# Fitting a nanobody to a DUF3126 protein

A phenylalanine on a strand of the target, a bacterial DUF3126 domain-containing protein, presents its ring to the nanobody studied here. Around it lie hydrophobic, polar and charged side chains. All structures and binding effects below come from computer prediction, with no laboratory measurement behind them.

Target sequence: MNPYEIKKLNVYFKRMFGSGIDIKPRVNQTDSVEVFINSEFIGLIYKDDEDGEISYNFSMSILNDDL

Starting nanobody: QVQLVESGGGLVQAGGSLRLSCGASGTTLPPYFMGWYRQASGKQRELVASINIYGSTYYADSVKGRFTISRDNAKNTVYLQMNSLKPEDTAVYYCKATLVEDKQVYAYWGQGTQVTVSS

The predicted pose of the binder on its target:
Amino acid sequence: MNPYEIKKLNVYFKRMFGSGIDIKPRVNQTDSVEVFINSEFIGLIYKDDEDGEISYNFSMSILNDDL
Amino acid sequence: QVQLVESGGGLVQAGGSLRLSCGASGTTLPPYFMGWYRQASGKQRELVASINIYGSTYYADSVKGRFTISRDNAKNTVYLQMNSLKPEDTAVYYCKATLVEDKQVYAYWGQGTQVTVSS
């Protein structure tokens, strides 16, 4: 993902989830980025363009013990 | 069947040191993030320190300069060196690991290890 995509994702996620969101590039991984809330890593966003359209999938594991 | 096993907790005098270990078994993949959390009685679990697969670290302000996180990817193990311990560090310490496989994120908690710091 390029810097403009990361900037747009940051704006979107902050609008959806609040100002504590921070989205950071991954080392040597161009198709995904790291998502943090208040300095805690919560998951990854993967870029998907397999169907001729670009989308972004956020993957986060939520454990029953955390509910 | 990924399992996390913490060890190294115990009773220690204030000003003392402990080293916690957390080993991940049931996977050949090095975890993407490993972290230590703690929960004191009656309080919410809080992030203490974390380290990613590339060695980048985070520390909570309450432990900066006293605690050091490190990892051994060959052993899928993370360590927390705790120096200059204070009674307020008394808590159950939990290891958390996050694995990435097939563009999906998987997280696991350990069972916890008790750290008690006496004054």

Numbering runs sequentially along each chain, without an antibody scheme. At the start, the binder's Tyr32, Phe33 and Thr98 surround that ring, target Phe41. The binder's CDR3 loop runs past target Leu44, Tyr46, Ser59 and Ser61, while its framework meets target Glu40, Leu63 and Asp66. Every change is made in the binder, and each variant is compared with the incumbent, the best design so far.

## 1. D102E and Y106I

Both positions are in CDR3: Asp102 has no steady contact, and Tyr106 only grazes target Ser61. The variant ranks lower, and the starting design stays. No reliable binding arrangement emerges, so the contacts cannot explain the result.

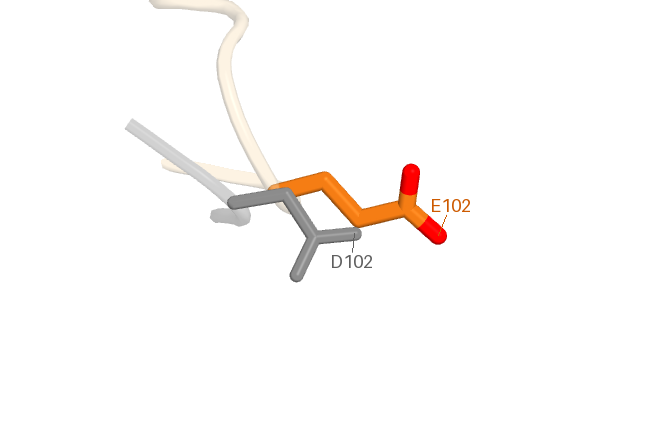
D102E is overlaid on the earlier pose, old side chain gray and new orange, with no target residue (blue in these close-ups) near enough to draw. Each close-up shows one of several predicted models, with close polar atoms joined by dashes; a bond that most other predictions lack is treated as absent in the text.

## 2. F33Y and Y106I

Phe33 in CDR1 rests against target Phe36 and Phe41, while Tyr106 brushes target Ser61. Computed binding goes up, and both changes are kept. Tyr33 retains both aromatic partners, Ile106 remains peripheral, and the binder's Val105 gains contact with target Gly43. Keeping a ring at 33 plausibly suits this aromatic patch, but the gain cannot be assigned to either change.

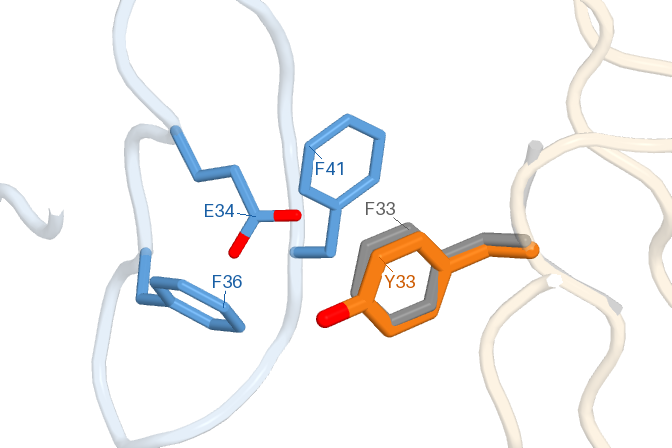
F33Y is shown with target Glu34, Phe36 and Phe41.

## 3. K103P and A107Y

In CDR3, Lys103 lies against target Tyr46. Ala107 touches target Leu63 and hydrogen-bonds through its backbone to target Ser61. The modelled interface deteriorates, so neither change is adopted.

Pro103 still meets Tyr46, but Tyr107 merely leans on Ser61, and the binder's Trp109 also loses Leu63. The backbone bond from the binder's Val105 shifts from target Ser59 to Ser61. Despite some new contacts elsewhere, this suggests that the larger residue at 107 displaces the loop.

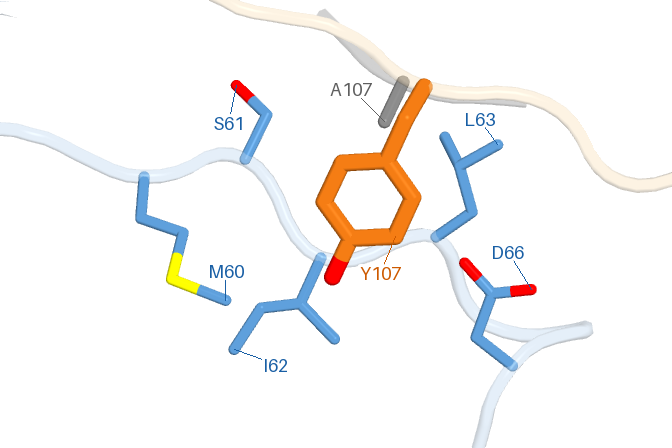
A107Y is shown with target Met60, Ser61, Ile62, Leu63 and Asp66.

## 4. T98I, D102E and K103P

Within CDR3, Thr98 touches target Phe41, Asp102 has no stable partner, and Lys103 contacts target Tyr46. This variant is a better predicted binder and becomes the incumbent.

Ile98 offers Phe41 a fully nonpolar side chain. Glu102, one carbon longer than aspartate, forms a salt bridge with target Arg26 and both hydrogen-bonds to and rests against Tyr46. Pro103 keeps Tyr46 and adds a backbone bond to target Ser59. Proline may hold the loop where glutamate can reach its partners. D102E and K103P each appeared in a lower-ranked variant earlier, so a combination's outcome is no verdict on its parts.

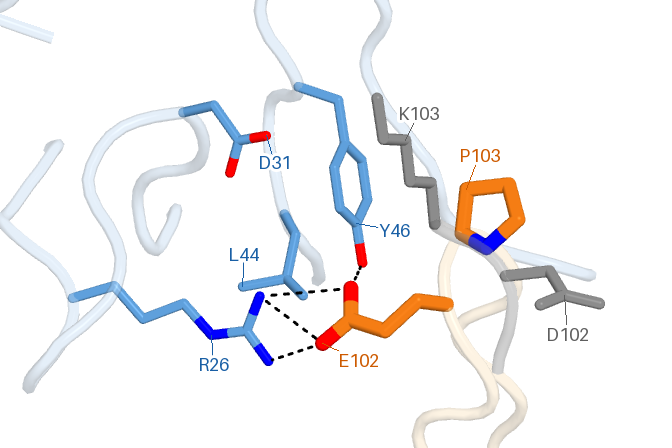
K103P and D102E are shown with target Arg26, Asp31, Leu44 and Tyr46.

## 5. Y32W

Tyr32 in CDR1 hydrogen-bonds to target Arg26 and Glu34 and lies against Glu34 and Phe41. With tryptophan, computed binding goes down, and tyrosine stays. Trp32 touches all three but hydrogen-bonds only to Glu34, and neighbouring Tyr33 loses target Phe36. A hydroxyl can both donate and accept hydrogen bonds, whereas the indole nitrogen only donates, which may explain the preference.

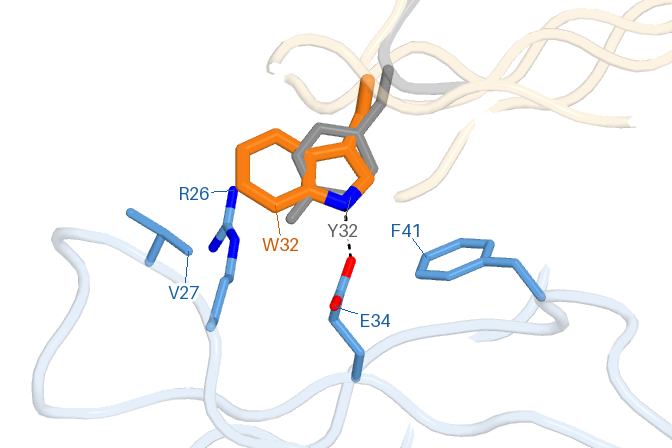
Y32W is shown with target Arg26, Val27, Glu34 and Phe41.

## 6. Y33E, K96Y and P103L

Tyr33 contacts target Phe36 and Phe41, and Lys96, at the base of CDR3, forms a salt bridge with target Glu40. Pro103 meets target Tyr46 and Ser59. The variant ranks far lower and is discarded. Its placement on the target is too uncertain to read. Putting a carboxylate against aromatic rings and removing a charge pair could both be costly.

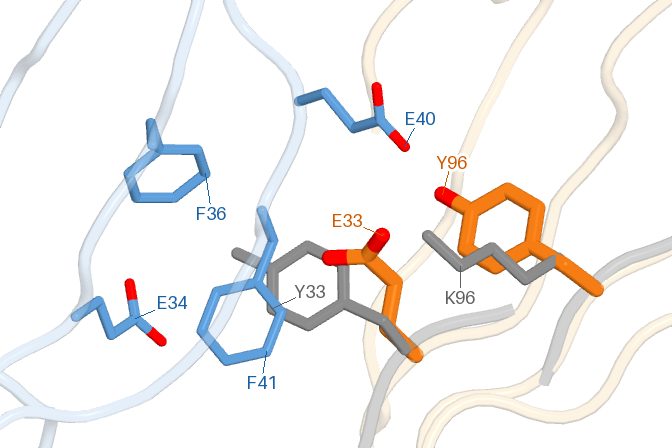
Y33E and K96Y are overlaid on the earlier pose, with target Glu34, Phe36, Glu40 and Phe41.

## 7. Y58L

Tyr58 in CDR2 sits against target Ser39. The leucine variant is predicted to bind worse and is dropped. Leu58 still reaches Ser39, but the salt bridge from the binder's Lys96 to target Glu40 disappears. The broad ring may help position this edge of the interface, although the link is indirect.

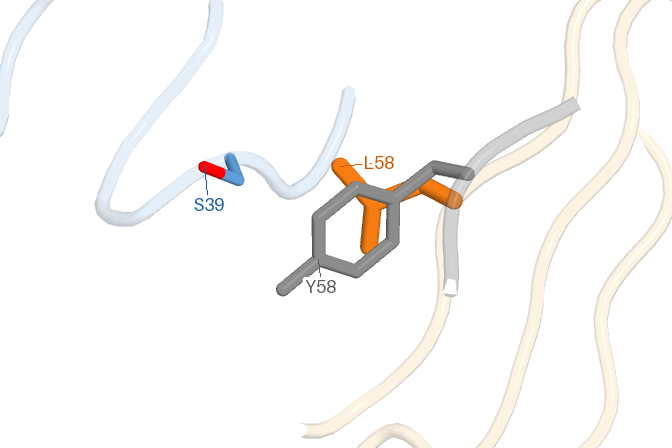
Y58L is shown with target Ser39.

## 8. K96H, P103F and V105S

Lys96 pairs with target Glu40, and Pro103 contacts target Tyr46 and Ser59. Val105, also in CDR3, touches target Leu44 and Ser59 and shares a backbone hydrogen bond with Ser61. The modelled interface deteriorates, leaving the incumbent in place.

His96 finds no steady partner. Ser105 adds hydrogen bonds to Ser59 but gives up Leu44. Phe103 keeps Tyr46 and loses the bond to Ser59, while the binder's Glu102 loses both Arg26 and Tyr46. The added hydrogen bonds apparently cannot offset these losses.

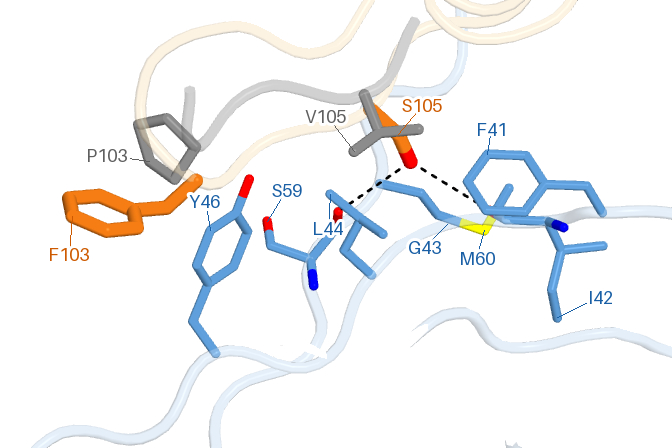
V105S and P103F are shown with target Phe41, Ile42, Gly43, Leu44, Tyr46, Ser59 and Met60.

## 9. P103Y

Pro103 lies against target Tyr46 and bonds through its backbone to target Ser59. The tyrosine variant ranks lower, so proline remains. Tyr103 still touches Tyr46, but the Ser59 bond goes, along with the binder's Glu102 contacts to Arg26 and Tyr46. This single change supports the idea that proline positions its neighbour.

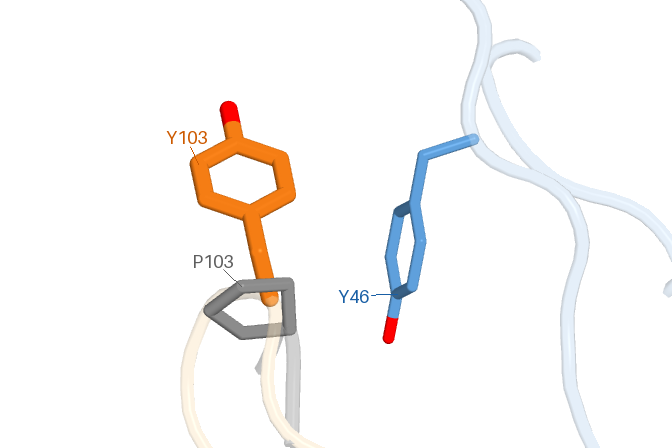
P103Y is shown with target Tyr46.

## 10. N52M

Asn52 in CDR2 makes no lasting contact with the target. Computed binding goes up with methionine, and the change is carried forward. Met52 settles against target Phe36 and Phe41, while the binder's Tyr33 relinquishes Phe36. A long, flexible, nonpolar side chain probably covers these rings better than a short amide can.

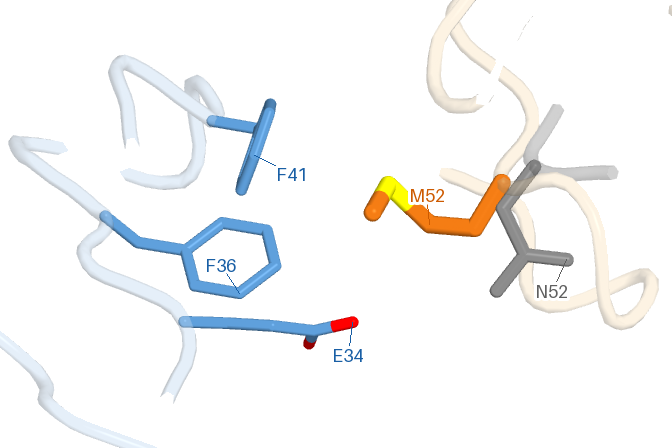
N52M is shown with target Glu34, Phe36 and Phe41.

## 11. V100M

Val100 in CDR3 contacts target Leu44. The variant is a poorer predicted binder, and valine stays. Met100 keeps Leu44 and extends to target Arg26, which loses its hydrogen bond to the binder's Tyr32. The binder's Val105 also rearranges its contacts around target Ser59 and Met60. Here the extra length seems to disturb an existing polar interaction.

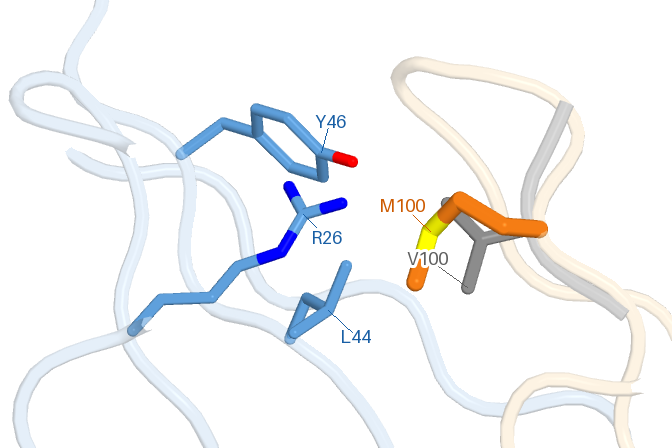
V100M is shown with target Arg26, Leu44 and Tyr46.

## 12. Y54E

Tyr54 in CDR2 touches target Val27. Predicted binding is essentially unchanged, and the incumbent is retained. Glu54 preserves that contact while bringing its negative charge near target Glu34. The position appears tolerant, with no clear net cost from either the lost ring or the like charges.

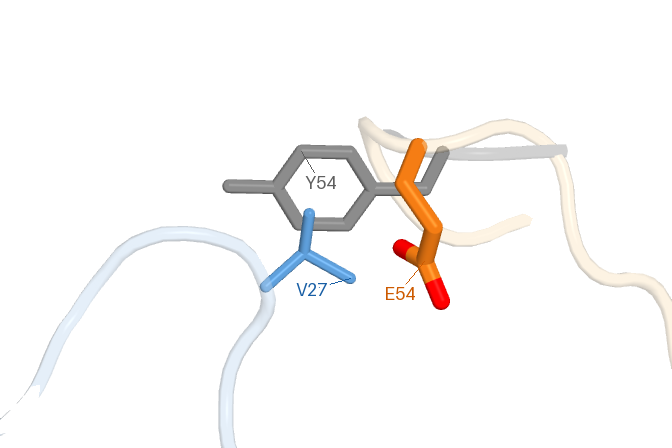
Y54E is shown with target Val27.

## 13. P103S

In the present incumbent, Pro103 rests against target Tyr46. With serine, the modelled interface deteriorates, and proline is kept. Ser103 maintains the contact, but the binder's Glu102 loses its Arg26 salt bridge and its earlier hold on Tyr46, gaining only a backbone bond to that tyrosine. Since small serine and large tyrosine both disrupt Glu102, proline's backbone restraint is a likelier explanation than size.

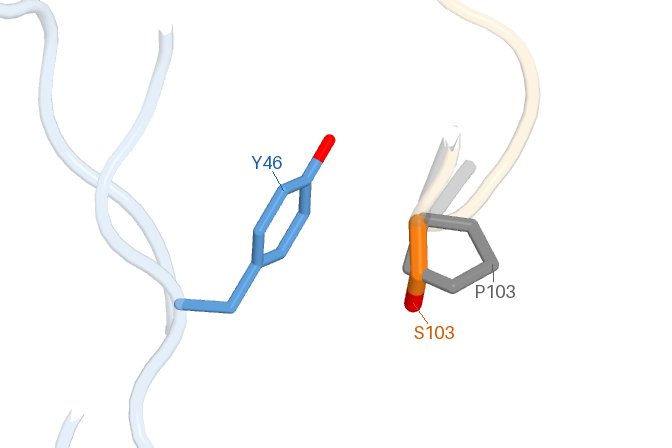
P103S is shown with target Tyr46.

## 14. K96Y, I98T and V105I

Lys96 now only skims target Glu40 and Asp66. Ile98 touches target Phe41, and Val105 touches target Leu44 and Ser59. Computed binding goes down sharply, and the variant is set aside.

Tyr96 grazes target Leu63, Thr98 keeps Phe41, and Ile105 adds target Gly43. The binder's Arg45 even gains a salt bridge to Asp66. These contacts do not explain so large a drop.

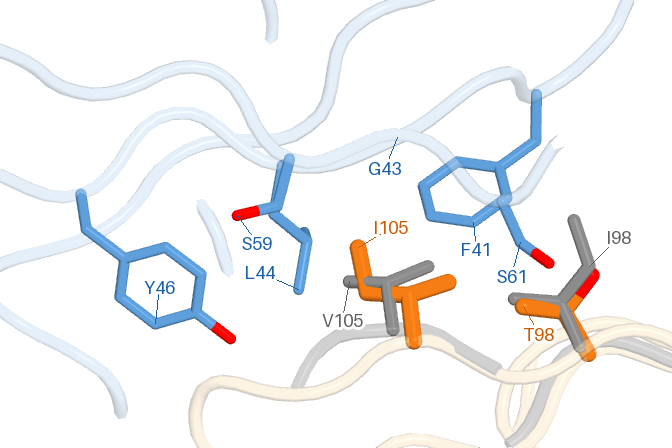
V105I and I98T are shown with target Phe41, Gly43, Leu44, Tyr46, Ser59 and Ser61.

## 15. Y33F, K96L and E102L

Tyr33 contacts target Phe41, Lys96 lightly touches target Glu40 and Asp66, and Glu102 links target Arg26 and Tyr46. The variant is predicted to bind much worse and is not kept. No dependable complex is obtained. Leucine cannot reproduce glutamate's salt bridge or hydrogen bond, a plausible cost, but the other changes may contribute.

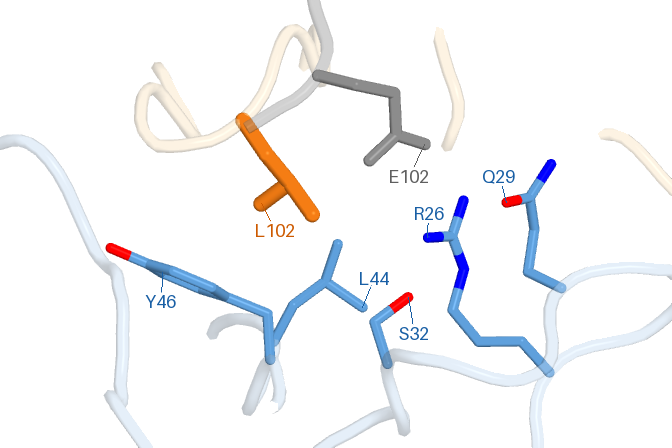
E102L is shown with target Arg26, Gln29, Ser32, Leu44 and Tyr46.

## 16. M52N, E102G and I106Y

Met52 covers target Phe36 and Phe41, Glu102 engages target Arg26 and Tyr46, and Ile106 brushes target Ser61. This combination ranks far lower, so the incumbent stands.

Neither Asn52 nor Gly102 holds a steady contact, and Tyr106 remains marginal. The binder's Tyr33 regains Phe36 and hydrogen-bonds to target Glu34, apparently too little to replace a hydrophobic contact and a charged anchor together.

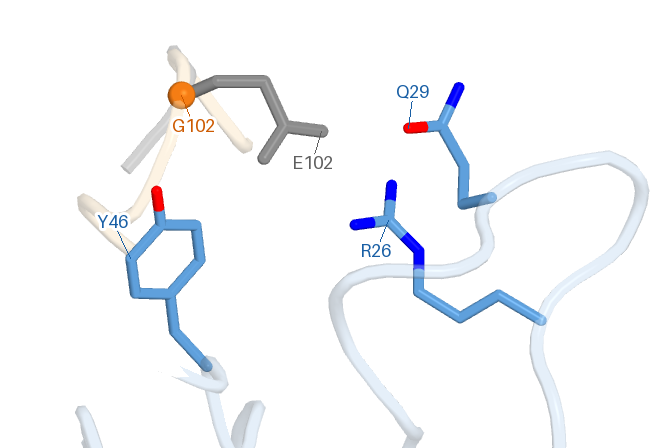
E102G is shown with target Arg26, Gln29 and Tyr46.

## 17. Y32F, M52S and A107G

Tyr32 hydrogen-bonds to target Arg26 and Glu34, Met52 contacts target Phe36 and Phe41, and Ala107 meets target Ser61 and Leu63. The variant is a much poorer predicted binder and is rejected.

Phe32 fits against the target but lacks both hydrogen bonds. Ser52 loses both rings, although the binder's Tyr33 recovers Phe36. Gly107 keeps the backbone bond to Ser61 but loses Leu63. Each change removes an interaction, and their separate costs are unknown.

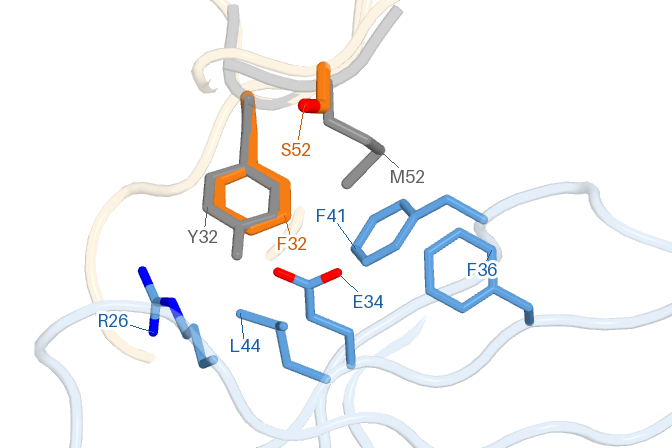
Y32F and M52S are shown with target Arg26, Glu34, Phe36, Phe41 and Leu44.

## What the predictions favor

The best design is variant 10, carrying F33Y, N52M, T98I, D102E, K103P and Y106I. It ranks far higher than the start, and its predicted interface is moderately confident.

Final nanobody: QVQLVESGGGLVQAGGSLRLSCGASGTTLPPYYMGWYRQASGKQRELVASIMIYGSTYYADSVKGRFTISRDNAKNTVYLQMNSLKPEDTAVYYCKAILVEEPQVIAYWGQGTQVTVSS

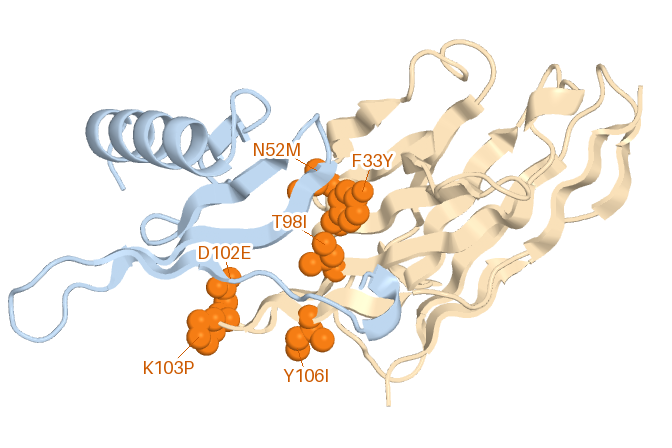
The whole final complex is shown with the target pale blue, the binder pale orange and the changed side chains as orange spheres.

The predictions favor aromatic and nonpolar cover for target Phe36 and Phe41, supplied by the binder's Tyr33, Met52 and Ile98, with Met52 the only gain tested alone. Target Arg26 is best served by polar partners: the binder's Tyr32, which also bonds to Glu34, and Glu102, which also bonds to Tyr46. Proline at binder position 103 appears to hold that glutamate in place.

Compact binder residues Val100, Val105 and Ala107 suit the stretch across target Leu44, Ser59, Ser61 and Leu63. In the framework, Tyr37 and Leu47 meet target Glu40, and Trp109 meets target Leu63 and Asp66, though none was varied. Binder position 54 seems permissive, while 58 prefers tyrosine to leucine.

The modelled results argue against enlarging Tyr32 or Val100, replacing Pro103, or stripping the side chains at 52 and 102. Replacing Lys96 or Ala107 also calls for caution, although both were changed only in combinations.